Interviewer: How does a small protein grip a patch of greasy helical side chains while satisfying the polar loops around it? That is the problem posed by our target, a Sel1 repeat-containing protein from Pseudomonadaceae.

The target sequence is: MHTPHQRREGTAALATLTADLATGDQKVQSKAYQQILDLAEQGNAEAMYQVARCLRQGLGVATNEDRGDYWLRRACATNPASLHALLVLGMQHYLMQRPESNPEQGLEMIERAAAAGLPIAVVKLSKLFESGGAMFAPSVLKAYRVLANACGERADQSVIDAYMDFVQRHAPITNLLDS

The starting 64-residue minibinder is: SLEGLPPEERLRVYQRAFVEYLAGADSDYDLFGAMSGEEQREADRFYADFIAFLREYFRRRAER

Predicted starting complex, target first:
């Protein structure tokens, strides 16, 4: 339906509207929410995610968990999916926070978001592997590989920071001052 | 010696060594317990160099 040019224009508009949600001015937030909802109804998956976030947090609209859940699921089901929505819903499944939670499905959704390069998903997935859980034992090697694989040519600074923190925490150095 | 290697090759050498260490750490609680003092100092120097290399490596990439 939308051309690549129209999608780019929608993405720029969404970034501005999302910034308006962060201002804390309720009138600004309410106007931004309505425009984000319009984009979501037009099929923009990231806008669907932002609508879900607004409904959960009360940004420019009264809270409504059921409507928020609807838009969150829509954002994951759209092609291309919202990477943020995949991470959020994936974490809810993984942590058994929903009646239909499936931890294996949750982990797969988180891994999809991380593989697509969403920085916060990369960092969270690395921490999940490092700490371990009911589904798998802790693994520093898996945690490292998630960060290292994401540190490509144009890696986001948050991924670089997590990578450096990981190396500094795990490098086998007994005396850093003995240089 | 790593001094003559292109940055990407140096990175791979450091990463390979660290991956081998991490793989051992997952399966062995006392990987360095049997090291001599000289061996510990060599390891400390190697990984201190790795961290210093990484800081410069990412700094230079940010400039591009």

Designer: The structures are predicted and every binding outcome is computed from them, so nothing here is measured.

Interviewer: Is the binder substitution D26→I a gain in affinity?

Designer: No, predicted affinity falls sharply. In the binder's first helix, D26 hydrogen-bonds to target S139 and the backbone of V140. Isoleucine's side chain can make neither bond and only grazes target L141, which probably explains the loss.

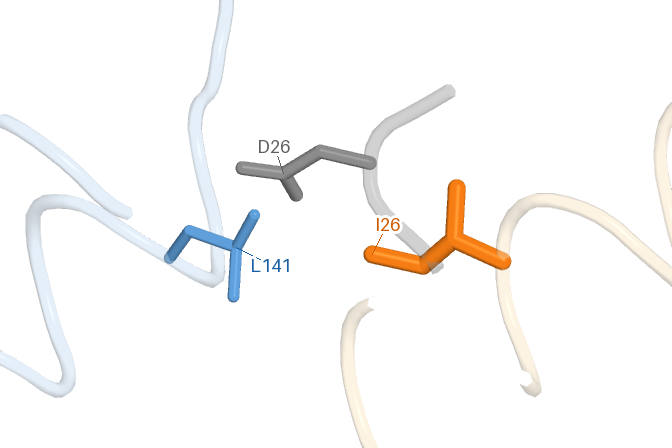
D26→I, with the old binder laid onto the new pose, showing the old side chain in gray, the new in orange and target L141 in blue. Here and below, any dashes link polar atoms that lie close in one sampled model; the description keeps to bonds found in a majority of the models.

Interviewer: Does V19→A/Q40→R disrupt association with the target?

Designer: No, modelled association is about the same, and the start remains the running best. Binder V19 rests against target L141 and Y144, which alanine hardly reaches. In the second helix, Q40 brushes target T174, while arginine finds no steady partner. Neither original contact seems essential.

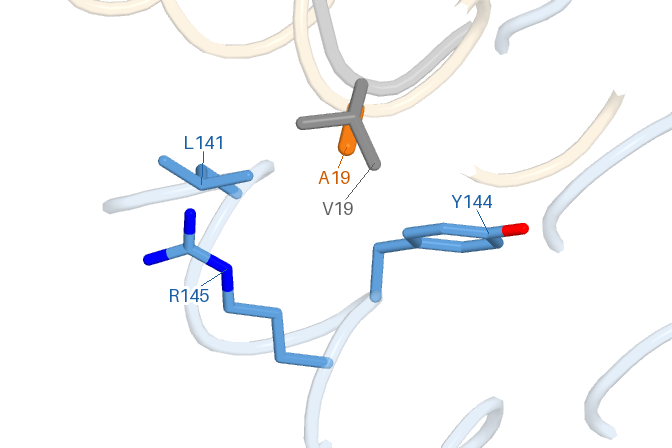
V19→A beside target L141, Y144 and R145.

Interviewer: Does F18→L/R64→E make this a weaker binder?

Designer: Yes, it is predicted to be far weaker. Binder F18, in the first helix, nestles among target Y144, F166, V167, H170 and A171, and the binder's terminal R64 forms a salt bridge with target E153. The variant has no reliable placement. Losing the ring or reversing the charge could each be responsible.

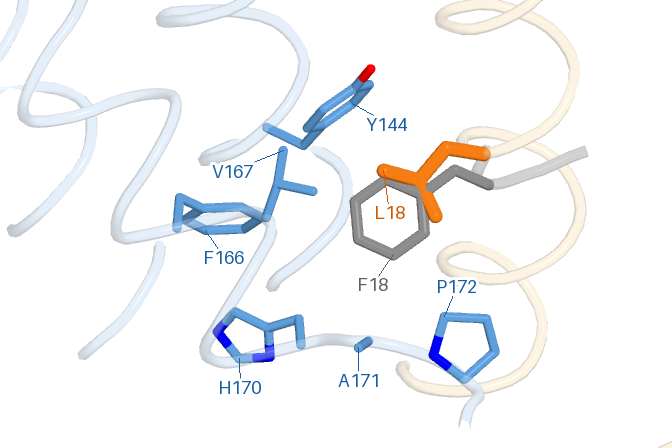
F18→L among target Y144, F166, V167, H170, A171 and P172.

Interviewer: In what direction, if any, does L54→K move binding?

Designer: Steeply downward, in the prediction. From the second helix, binder L54 lies against target Y163, M164 and V167. The variant's pose is uncertain, but burying a charge among those nonpolar surfaces is probably costly.

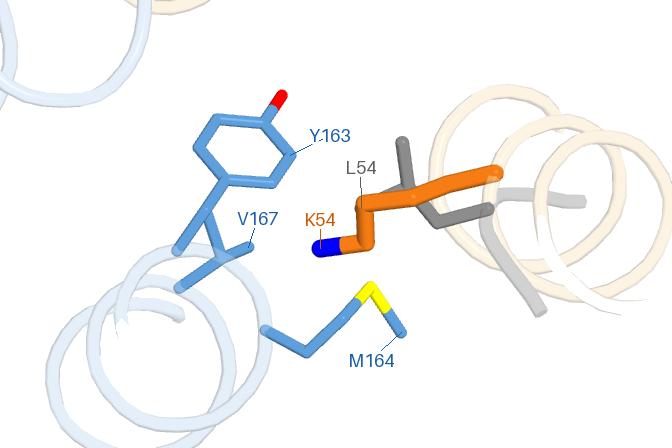
L54→K with target Y163, M164 and V167.

Interviewer: Does Y21→T/L22→V gain affinity?

Designer: No, computed affinity drops greatly. In the first helix, threonine keeps Y21's contact with target P172. Valine keeps L22's contacts with target V140, L141 and Y144 but misses F166. Binder F58 also loses target Y163 and M164, so the smaller side chains may shift the fit, though their effects cannot be separated.

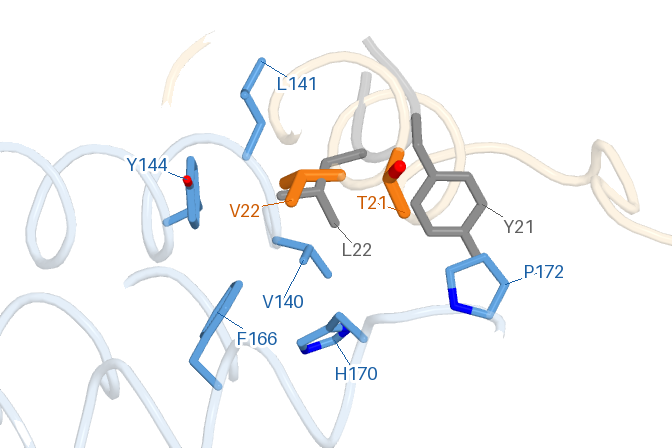
Y21→T/L22→V with target V140, L141, Y144, F166, H170 and P172.

Interviewer: Does Y47→F disrupt association?

Designer: Yes, predicted association suffers. Binder Y47, in the second helix, covers target A171, P172 and I173, whereas phenylalanine retains only P172. Binder D26 also loses its bond to target S139. The hydroxyl shows no hydrogen bond to the target, so why removing it matters is unclear.

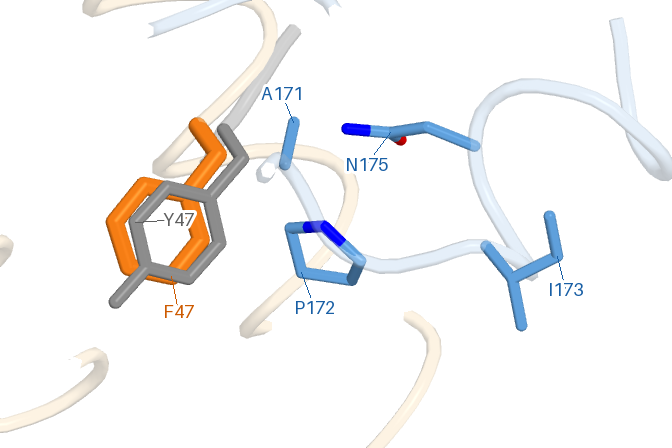
Y47→F beside target A171, P172, I173 and N175.

Interviewer: Does Y47→M weaken the binder?

Designer: Yes, binding is expected to weaken. Flexible methionine keeps target A171 and P172 but trades I173 for L176. Binder D44 also loses its contact with target I173 and its bond to the T174 backbone, suggesting a poorer fit along this loop.

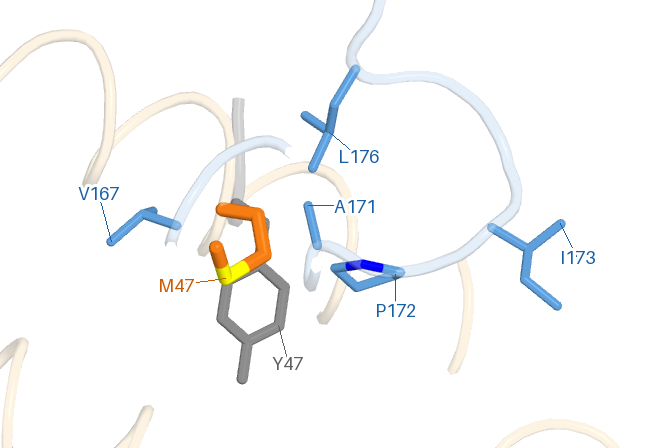
Y47→M with target V167, A171, P172, I173 and L176.

Interviewer: Which way, if any, does D26→Y move binding?

Designer: Far downward, as modelled. Tyrosine leans on target V140 and hydrogen-bonds to H170, but gives up the bonds to target S139 and the V140 backbone. Isoleucine loses those too, so the site appears to prefer a compact hydrogen-bond acceptor.

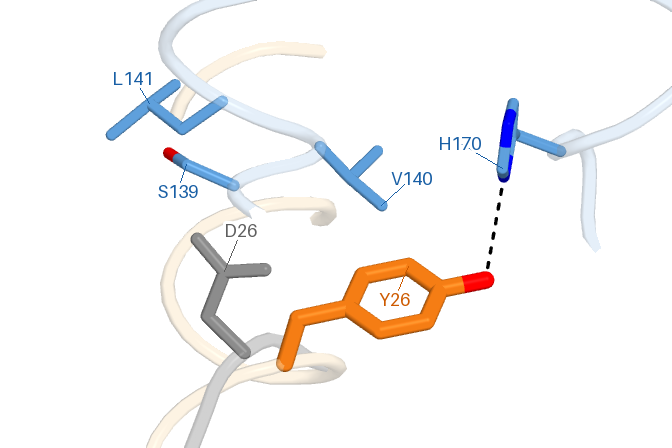
D26→Y with target S139, V140, L141 and H170.

Interviewer: Is F32→N/F50→N a gain in affinity?

Designer: No, predicted affinity is much lower. Binder F32, in the loop, meets target P172, and F50, in the second helix, meets target V167. No dependable pose emerges with the asparagines. Lost hydrophobic cover is a plausible cause, but this trial isolates neither position.

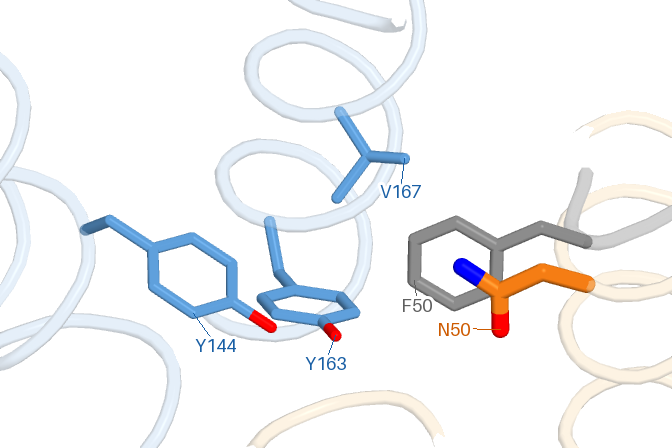
F50→N near target Y144, Y163 and V167.

Interviewer: Does Y47→N disrupt association?

Designer: Yes, modelled association is poorer. Asparagine touches target A171 and hydrogen-bonds to the P172 backbone, while binder F18 and L22 both lose target F166. Like phenylalanine and methionine, it misses target I173, so tyrosine's shape may suit this loop better.

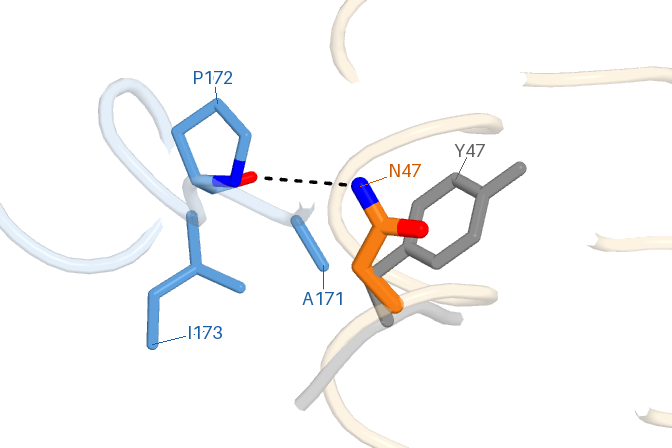
Y47→N beside target A171, P172 and I173.

Interviewer: Does F58→V make a weaker binder?

Designer: Yes, a much weaker one by prediction. Binder F58, late in the second helix, spans target C151, I160, Y163 and M164. The variant cannot be placed with confidence, and valine is presumably too short to fill that hydrophobic patch.

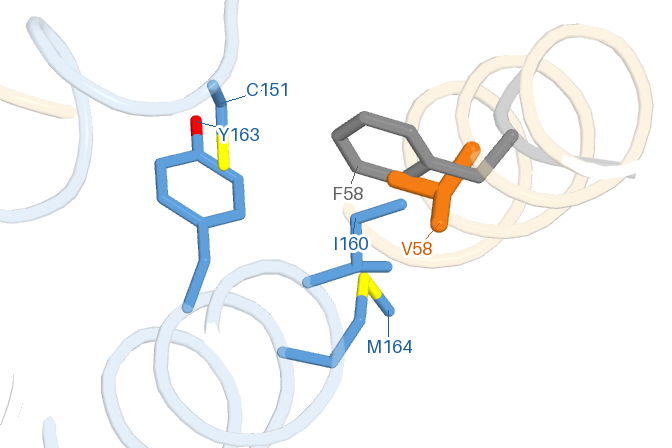
F58→V, with the variant laid onto the earlier design's pose, among target C151, I160, Y163 and M164.

Interviewer: In what direction, if any, does V19→A/F32→R move binding?

Designer: Upward in the prediction, and both substitutions enter the running best. Alanine gives up valine's packing and just skims target L141. Arginine replaces ring contact with target P172 by a hydrogen bond to its backbone, and binder D26 gains a bond to the backbone of target L141. These bonds may explain the gain, but neither substitution is tested alone.

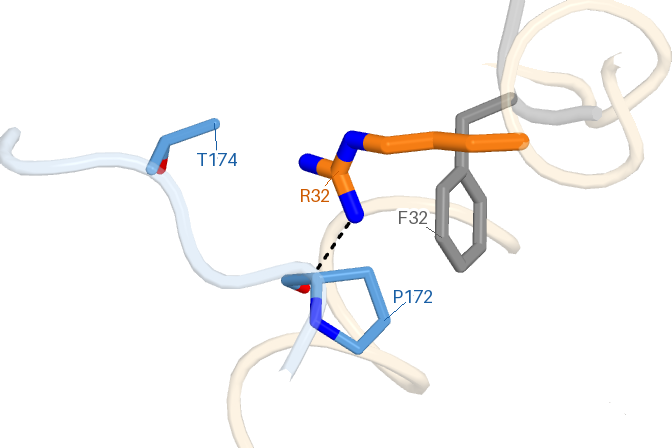
F32→R with target P172 and T174.

Interviewer: Is A25→K, added to that design, a gain-of-affinity substitution?

Designer: Yes, computed affinity improves, and it joins the running best. Binder A25, in the first helix, scarcely meets target V140, whereas lysine hydrogen-bonds to target H170. Binder D44 also gains packing against target T174. Lysine's length probably brings a polar partner within reach.

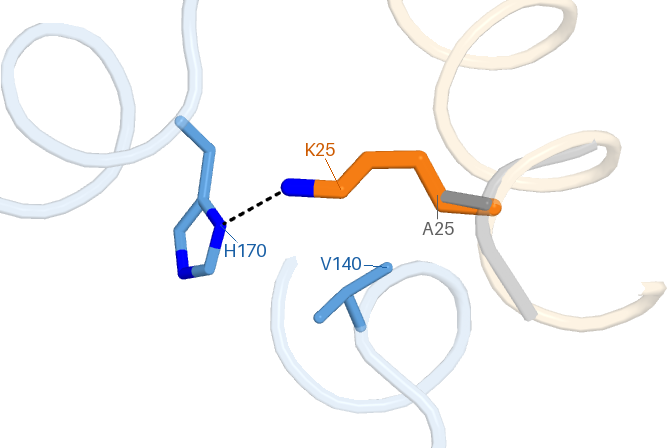
A25→K with target V140 and H170.

Interviewer: Does R32→Y disrupt association?

Designer: No, predicted association is essentially unaffected, so R32 stays. In the running best, it hydrogen-bonds to target T174 and the P172 backbone. Tyrosine lies against that proline instead, and ring packing may offset the lost bonds.

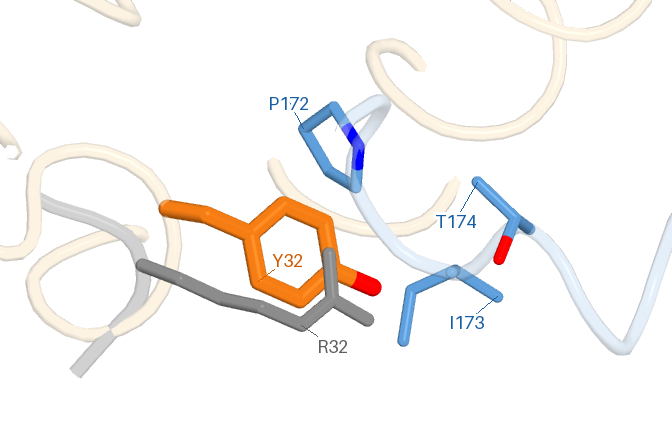
R32→Y beside target P172, I173 and T174.

Interviewer: Does A23→T weaken the binder?

Designer: Yes, modelled binding is weaker, so A23 stays. At this first-helix position, both side chains only graze target L141, and the contacts do not explain the result.

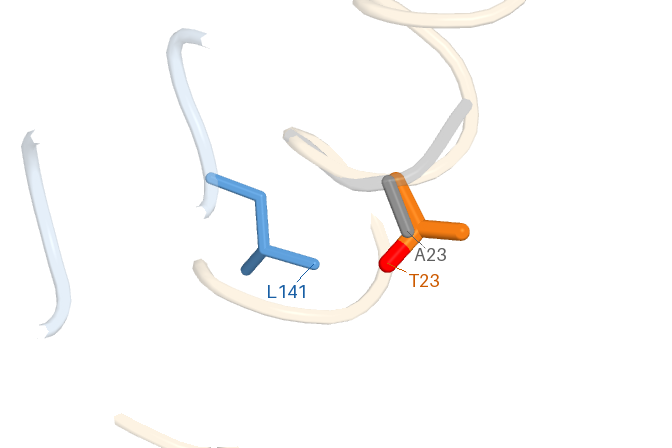
A23→T near target L141.

Interviewer: Which design comes out best overall?

Designer: The one carrying V19→A/A25→K/F32→R, with a confidently modelled interface and far better predicted binding than the start.

Its sequence is: SLEGLPPEERLRVYQRAFAEYLAGKDSDYDLRGAMSGEEQREADRFYADFIAFLREYFRRRAER

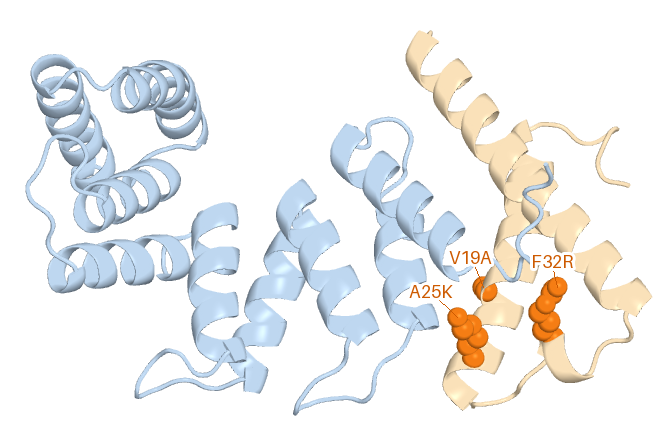
The whole final complex, with the target pale blue, the binder pale orange and the side chains of V19→A/A25→K/F32→R as orange spheres.

Interviewer: What does this target want from a binder?

Designer: The predictions favor a hydrophobic center with polar edges. Binder L54 and F58 supply bulky nonpolar side chains against the target helix bearing Y163 and M164. Binder F18, Y21, L22 and F50 extend the packing, though their evidence comes only from paired substitutions.

At the edges, the predictions favor binder D26 for target S139 and the neighboring backbone, binder K25 for target H170, and binder Y47 against the target's P172 loop. Binder position 32 accepts arginine or tyrosine, and position 19 can be small.

They disfavor a charge at binder position 54, shrinking 58, bulky replacements that sacrifice D26's hydrogen bonds, threonine at 23, and phenylalanine, methionine or asparagine at 47.